# Refining a helical minibinder against a bacterial DUF4442 protein

A tryptophan on a strand marked one end of the site, beside a helical surface rich in phenylalanine and edged with arginine and lysine. The target was a bacterial DUF4442 domain-containing protein, and the binder was a 65-residue miniprotein with two helices. Every structure and change in binding described here was computed, and none was measured.

Target sequence: MLSQAFKQTLAMRIFTFFKIPLLSYCKPWVVKLEPNYCEAVIPLNKRTRNHVKSLYFGALAIGADMAAGAFLMDTIRRSGQKVGFIFKDFTADFLKLAKSDVHFICTEGKKVRAVVQKTIQTKKRANTTVNIIAKCPKASGDDIVARFTLTISVKALPL

Starting binder: QDEEEKMIEMLMRIVAMFKDFFFEKAKIAAAAAGGDDEEEIEEIEDKIADKAEELMMELIEKLLN

Computed backbone of the complex, before any changes:
């Protein structure tokens, strides 16, 4: 019996292998994906590190994308509708060096469900902005090492 | 997690083999139709990627249920 986290990780790996090669290259893990809580990991290693052996800032951006994107993909799948999405803008505040595997956390699943429902009902493009935080439990415990905002832009597509 | 990573890597090798197989078939079909434009080939590859993803997700859903 395979865990739900394993199944969600495999789905993420397959999707990104075909659609988002840079994220696939990072070999992400889904720790938990619940209605209002997403936690996903980018491992710190030779694939993802920078010149001082912390997580490369590009991989931090990819991880923030992943945490919001996982909510979005789960929401769209459950809707049974075709919904396209892009990220309209992105902000990052890098607070501490990420010296171990980085956990990306987004708790705004409600906003993601609302924006998806809005584009489905109106047939028009809809936007919402979510917050993501990054932590390195092994290296710095509960300290936040980075904060992000990400504006999700979605549009319902013809069935 | 190390054992789960090994299992995922093995499964992803199978996924990669399916991708390579489908892309090779797509390139042969495009050549037979007289298509040798790099942009046309890329469009075919994108369509195949969409279909391959759908098939792989369906197969995994079947195997896990």
């Amino acid at each position: 019996m395979l865990s739900q986290a394993f199944k969600q990780t495999l789905a993420m790996r397959i999707f990104t292998f075909f659609k988002i090669p840079l994220l696939s290259y990072c070999k992400p893990w889904v720790v938990k994906l619940e209605p209002n809580y997403c936690e996903a990991v980018i491992p710190l290693n030779k694939r993802t590190r920078n010149h001082v052996k912390s997580l490369y800032f590009g991989a931090l951006a990819i991880g923030a994308d992943m945490a919001a994107g996982a909510f979005l993909m789960d929401t769209i799948r459950r809707s049974g509708q075709k919904v396209g999405f892009i990220f309209k803008d992105f902000t990052a505040d890098f607070l501490k060096l990420a010296k171990s595997d980085v956990h990306f956390i987004c708790t705004e699943g409600k906003k993601v469900r609302a924006v998806v429902q809005k584009t489905i009902q109106t047939k028009k493009r809809a936007n919402t902005t979510v917050n993501i935080i990054a932590k390195c439990p092994k290296a710095s415990g509960d300290d936040i090492v980075a904060r992000f905002t990400l504006t999700i832009s979605v549009k319902a597509l013809p069935l | 997690q190390d054992e789960e990573e090994k299992m995922i890597e093995m499964l992803m090798r199978i996924v990669a083999m399916f991708k390579d197989f489908f892309f090779e078939k797509a390139k042969i079909a495009a050549a037979a139709a007289g298509g040798d434009d790099e942009e046309e080939i890329e469009e075919i590859e994108d369509k195949i990627a969409d279909k391959a993803e759908e098939l792989m997700m369906e197969l995994i859903e079947k195997l896990l249920n």

The binder's first helix ran from the target's Trp29 and Phe6, past Arg13 and Ile14, to Phe17 and Phe18. Its second helix returned from the target's Lys19 toward Leu10. All mutations were in the binder, and each variant was built on the best design so far and compared with it.

1. Glu53 to Ile changed a second-helix residue that lay against the target's Phe15, Phe18 and Lys19 and formed a salt bridge with that lysine. Predicted binding went up, and the mutation was carried forward. Ile53 kept the same neighbors without the salt bridge, while binder Ala49 gained contact with the target's Phe18. A branched hydrocarbon probably suited these aromatic rings better than a carboxylate, which is costly to shield from water, and binder Asp50 was still there to pair with the lysine.

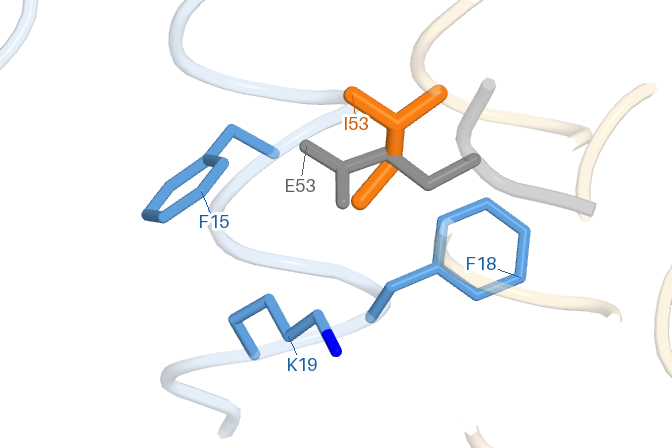
Glu53 to Ile beside target Phe15, Phe18 and Lys19, with the old side chain in gray, the new one in orange and target residues in blue. In every panel, a dashed line is a polar contact in that particular model; only those that persist from model to model count as bonds in the text.

2. Met7 to Trp, Ala16 to Val, Ala49 to Trp and Ala52 to Trp came together. Met7 had touched the target's Phe6, Ala16 its Phe17, and the other two alanines its Phe18. With these in place, the binder was expected to bind far worse. Each larger residue kept its partner, but binder Val15 and Lys19 lost the target's Phe17, and the Asp50 salt bridge broke. The added bulk may have disturbed the fit, though no single mutation could be blamed.

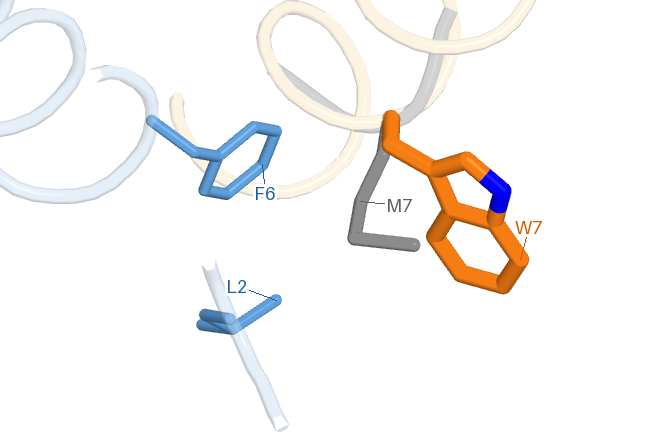
Met7 to Trp, with target Leu2 and Phe6.

3. The next variant combined Phe18 to Ile, Lys19 to Trp and Leu63 to Lys. The binder's Phe18 had grazed the target's Phe18, its Lys19 had rested on the target's Phe17 and Phe18, and Leu63 had met the target's Leu2. Bearing these mutations, the binder was predicted to bind less strongly. Trp19 stayed against both rings, but Ile18 and Lys63 made no lasting contact. Losing those peripheral hydrophobic contacts may have contributed.

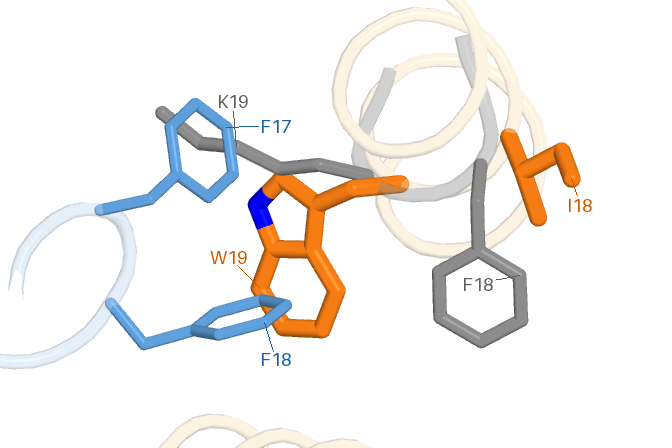
Lys19 to Trp and Phe18 to Ile, with target Phe17 and Phe18.

4. Glu9 to Pro, Lys19 to Leu and Asp46 to Val replaced charged residues. Glu9 had paired with the target's Arg13 and Lys27, Lys19 had lain on its Phe17 and Phe18, and Asp46 had brushed its Lys19. Introducing these mutations sharply decreased predicted affinity, and the binder could not be placed reliably. Proline was a natural suspect, since it both removed the salt bridges and lacks the backbone amide hydrogen that a helix relies on, but it was not tested alone.

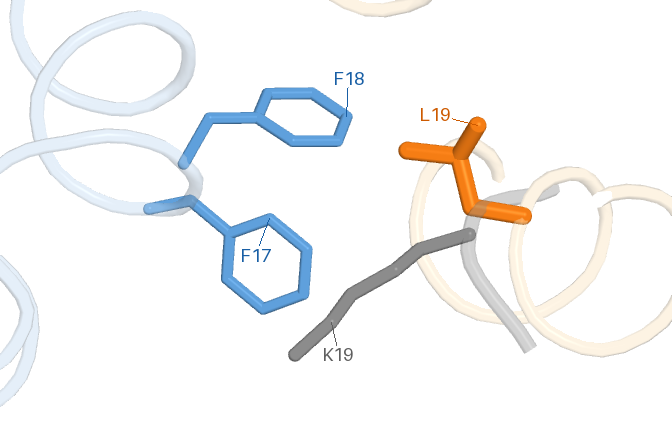
Lys19 to Leu, laid onto the earlier design's pose, with target Phe17 and Phe18.

5. Val15 to Met altered a residue nestled among the target's Ile14, Phe17 and Phe18. Engineered into the best design so far, it loosened modelled binding. Met15 touched both phenylalanines but no longer Ile14. The compact valine may have fitted this space better than a long, flexible chain.

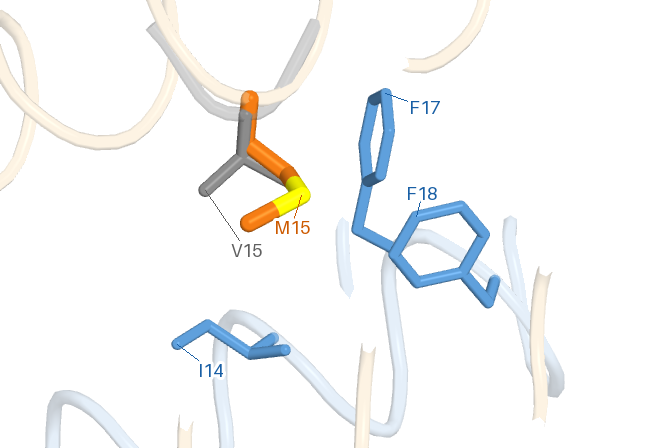
Val15 to Met, with target Ile14, Phe17 and Phe18.

6. Met12 to Phe was joined by Ala16 to Ser and Ala49 to Gly. Met12 had sat against the target's Arg13, Ile14 and Phe17, Ala16 against its Phe17, and Ala49 against its Phe18. Predicted binding went far down. Phe12 kept the same partners, but Ser16 and Gly49 only skimmed the rings, and binder Ile8 and Ile60 lost some contacts. A rigid ring at position 12, thinner packing and the weaker helix preference of serine and glycine could all have played a part.

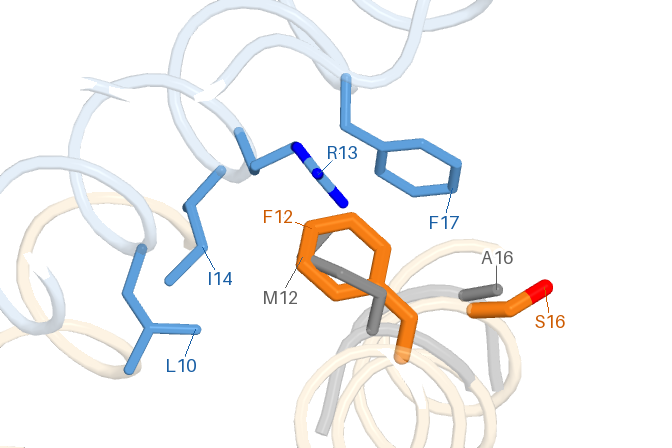
Met12 to Phe and Ala16 to Ser, with target Leu10, Arg13, Ile14 and Phe17.

7. Ile8 to Thr, Ile60 to Val and Leu64 to Ile were made together. Ile8 had covered the target's Phe6, Thr9 and Arg13, Ile60 its Lys7, Leu10 and Ala11, and Leu64 its Lys7. With these in place, the binder was expected to bind much worse. Thr8 touched the target's Leu10 and Arg13 but gave up Phe6 and Thr9, Val60 fell short of Ala11, and Ile64 stayed on Lys7. The shorter side chains probably left this nonpolar surface less well covered.

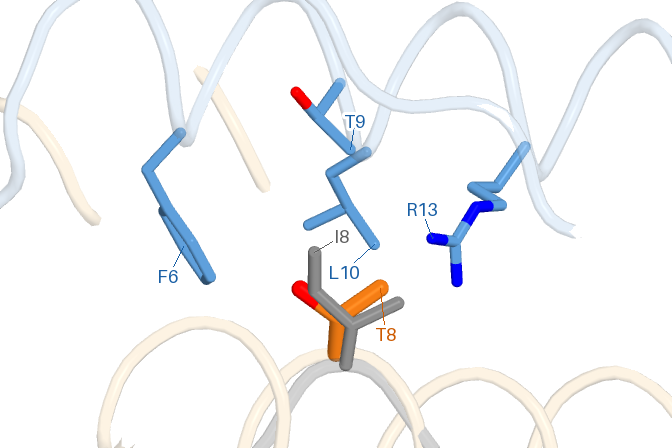
Ile8 to Thr, with target Phe6, Thr9, Leu10 and Arg13.

8. This variant carried Glu5 to Ser, Lys19 to Tyr, Asp50 to Glu and Ala52 to Leu. Glu5 and Asp50 had formed salt bridges with the target's Arg13 and Lys19, respectively. Binder Lys19 had touched the target's Phe17 and Phe18, and Ala52 the latter. Bearing these mutations, the binder was predicted to bind far less strongly. Glu50 and Leu52 kept their partners, but Ser5 lay against the target's Trp29 with no salt bridge, Tyr19 lost Phe17, and binder Ile53 lost Phe15. Any of these losses could have mattered.

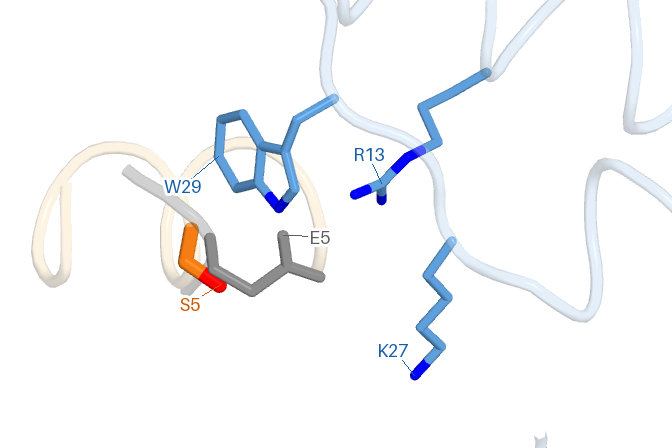
Glu5 to Ser, with target Arg13, Lys27 and Trp29.

9. Glu3 to Leu changed a residue that had no consistent contact with the target. Introducing it left predicted affinity about the same, and it was not kept. Leu3 also stayed clear of the target, and binder Gln1 slipped off the target's Trp29. A hydrophobic side chain presumably had little to offer where it had nothing to rest on.

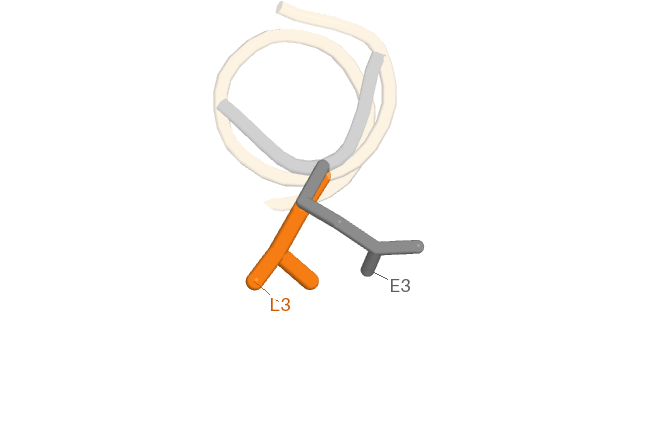
Glu3 to Leu, with no target residue near enough to be drawn.

10. Glu9 to Gln, Met12 to Val and Ile53 to Ser spanned both helices. Glu9 had paired with the target's Arg13 and Lys27, Met12 had touched its Arg13, Ile14 and Phe17, and Ile53 its Phe15, Phe18 and Lys19. Engineered into the best design so far, these mutations greatly loosened modelled binding, and no trustworthy arrangement of the complex emerged. Neutralizing a charge while shrinking two hydrophobic residues probably removed too much at once.

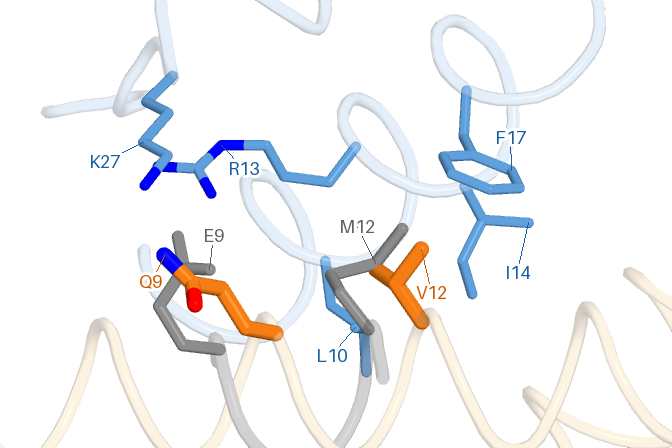
Met12 to Val and Glu9 to Gln, with target Leu10, Arg13, Ile14, Phe17 and Lys27.

11. Ile8 to Thr was then made alone, at the position that covered the target's Phe6, Thr9 and Arg13. Predicted binding went down. Thr8 held only Arg13, suggesting that a small polar residue could not fill this spot. The drop was milder than in variant 7, so the mutations at positions 60 and 64 probably added a cost there between them.

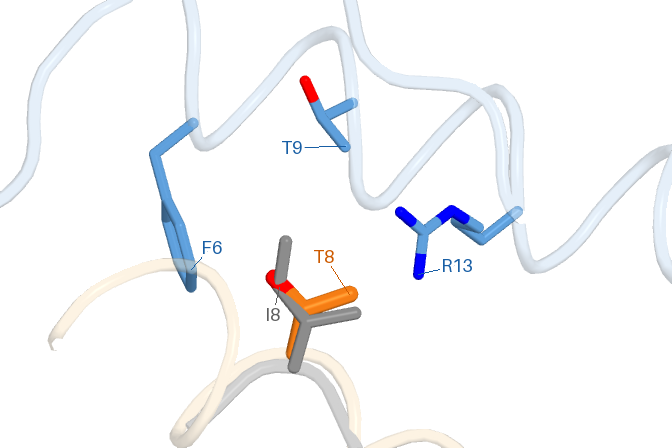
Ile8 to Thr, with target Phe6, Thr9 and Arg13.

12. Phe23 to Tyr, Met56 to Phe and Met57 to Leu came as a set. Phe23 had made no regular contact, while Met56 had touched the target's Ile14 and Met57 its Ala11. With these in place, the binder was expected to bind better, and all three were carried forward. Phe56 and Leu57 kept the same partners, and Tyr23 just reached the target's Phe18. The contacts hardly explained the gain, although side chains less flexible than methionine may have paid less to settle into place.

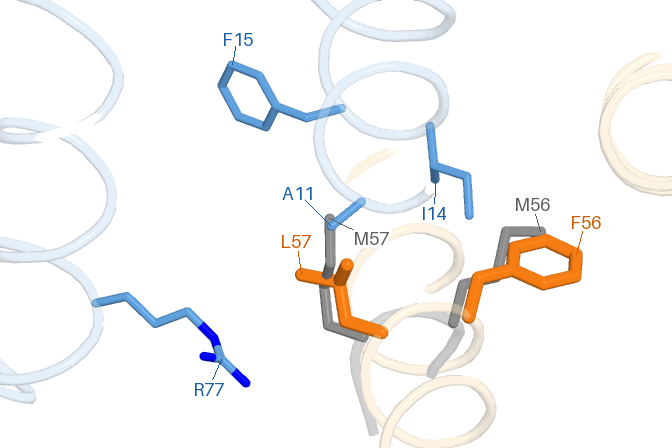
Met57 to Leu and Met56 to Phe, with target Ala11, Ile14, Phe15 and Arg77.

13. Met12 to Glu put an acid where methionine had lain against the target's Arg13, Ile14 and Phe17. Bearing this mutation, the binder was predicted to bind far less strongly. Glu12 formed salt bridges with the target's Arg13 and Lys27 but abandoned Ile14 and Phe17. Meanwhile, binder Glu5 and Glu9 lost their own salt bridges to those basic residues, and Glu5 lost its hydrogen bond to the target's Trp29. The new acid apparently took over existing partners at the expense of hydrophobic packing.

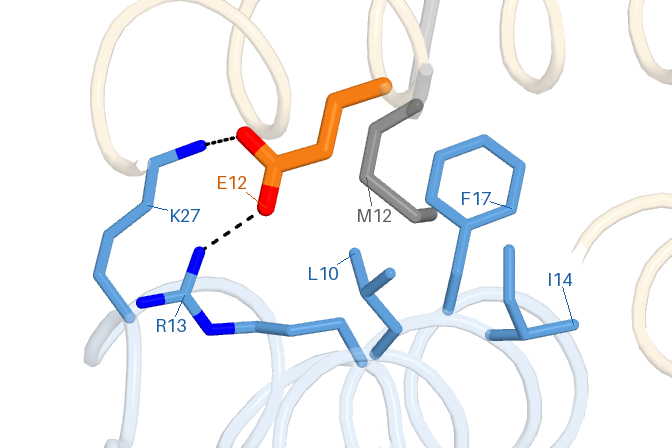
Met12 to Glu, with target Leu10, Arg13, Ile14, Phe17 and Lys27.

14. Val15 to Met was tried on the updated design, where valine still met the target's Ile14, Phe17 and Phe18. Introducing it decreased predicted affinity. This time Met15 kept all those neighbors, so the lost Ile14 contact in variant 5 could not be the general explanation. A poorer fit of shape or the cost of ordering a flexible chain would suit both results.

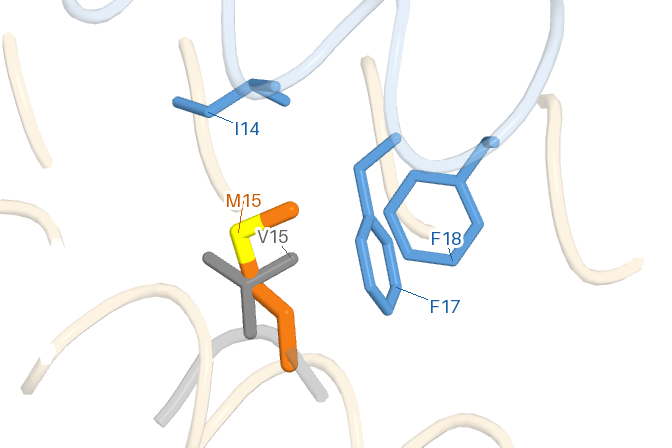
Val15 to Met, with target Ile14, Phe17 and Phe18.

15. Lys19 to Met, Ile53 to Leu and Ile60 to Tyr were combined. Binder Lys19 had rested on the target's Phe17 and Phe18, Ile53 on its Phe15, Phe18 and Lys19, and Ile60 on its Lys7, Leu10 and Ala11. Engineered into the best design so far, these mutations greatly loosened modelled binding. The binder's position was too uncertain for contacts to be read. Tyrosine may have crowded position 60, but the cause remained open.

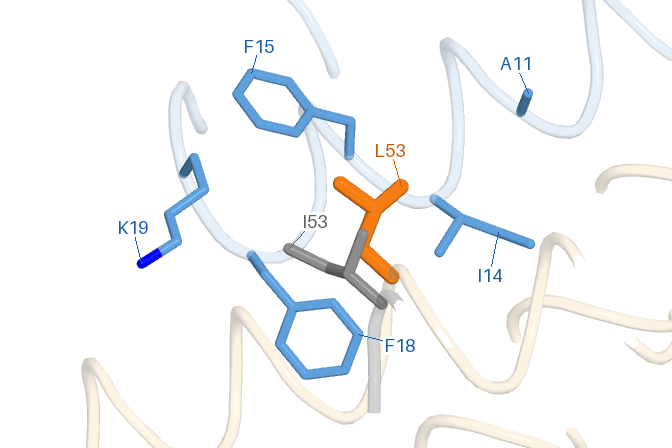
Ile53 to Leu, laid onto the earlier design's pose, with target Ala11, Ile14, Phe15, Phe18 and Lys19.

16. Ile8 to Met, Met12 to Glu, Lys19 to Arg and Glu61 to Lys came together. Ile8 had touched the target's Phe6, Thr9, Arg13 and Trp29, Met12 its Arg13, Ile14 and Phe17, and Lys19 its Phe17 and Phe18. Glu61 had paired with the target's Arg77. Predicted binding went down. Met8 added the target's Leu10 and Arg19 kept both rings, but Glu12 again displaced the Glu5 and Glu9 salt bridges, and Lys61 set a positive charge near the target's Arg77. The drop was smaller than with Glu12 alone, hinting that something else in the set compensated.

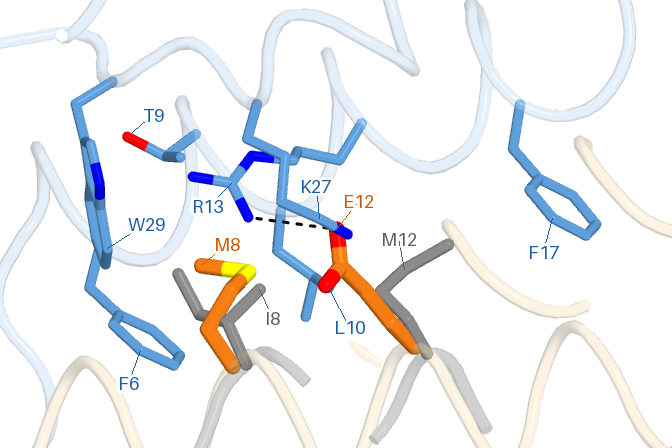
Ile8 to Met and Met12 to Glu, with target Phe6, Thr9, Leu10, Arg13, Phe17, Lys27 and Trp29.

17. Ile8 to Met and Lys19 to Arg were combined with Asp37 to Thr and Ala52 to Leu. Ile8 had touched the target's Phe6, Thr9, Arg13 and Trp29, Lys19 its Phe17 and Phe18, and Ala52 its Phe18, while Asp37 sat in a loop off the interface. With these in place, the binder was expected to bind better, and all four were kept. Met8 again extended to the target's Leu10, Arg19 and Leu52 retained their rings, and Thr37 stayed clear. Methionine's reach and arginine's ability to stack on aromatic rings may have helped, but neither was isolated. Leu52 had also appeared in variant 8, so its own effect was unclear.

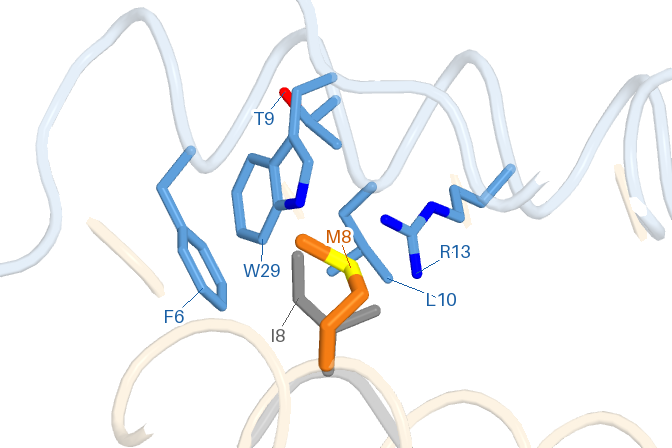
Ile8 to Met, with target Phe6, Thr9, Leu10, Arg13 and Trp29.

Variant 17 was the best design overall, with a confidently modelled interface and far stronger predicted binding than the start. It carried Met8, Arg19, Tyr23, Thr37, Leu52, Ile53, Phe56 and Leu57.

Final binder: QDEEEKMMEMLMRIVAMFRDFFYEKAKIAAAAAGGDTEEEIEEIEDKIADKLIELFLELIEKLLN

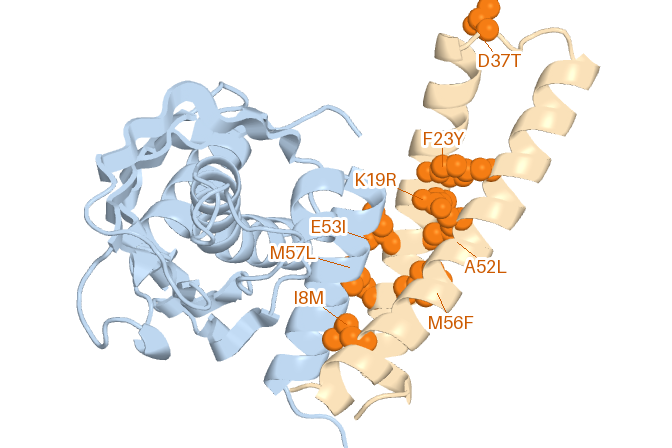
The final complex, with the target in pale blue, the binder in pale orange and side chains that differ from the start as orange spheres.

For this target, the predictions favored a well-fitted hydrophobic face with acids around its rim. On the binder's first helix, that meant a long nonpolar residue at position 8 over the target's Phe6 and Leu10, methionine at 12 against its Ile14 and Phe17, and compact valine at 15. Lysine or arginine at 19 lay over the target's Phe17 and Phe18. On the second helix, isoleucine was preferred to glutamate at 53, beside the target's Phe15 and Phe18. Leu52, Phe56, Leu57 and Ile60 completed the face, though their separate contributions were untested. At the rim, binder Glu5, Glu9 and Asp50 paired with the target's Arg13, Lys27 and Lys19, respectively.

The predictions argued most directly against threonine at binder position 8, an acid at 12 and methionine at 15. Combined mutations also cautioned against adding several bulky residues at once, putting proline in the first helix or stripping away the rim acids. Where a salt bridge competed with hydrophobic packing, at positions 12 and 53, the predictions favored the packing.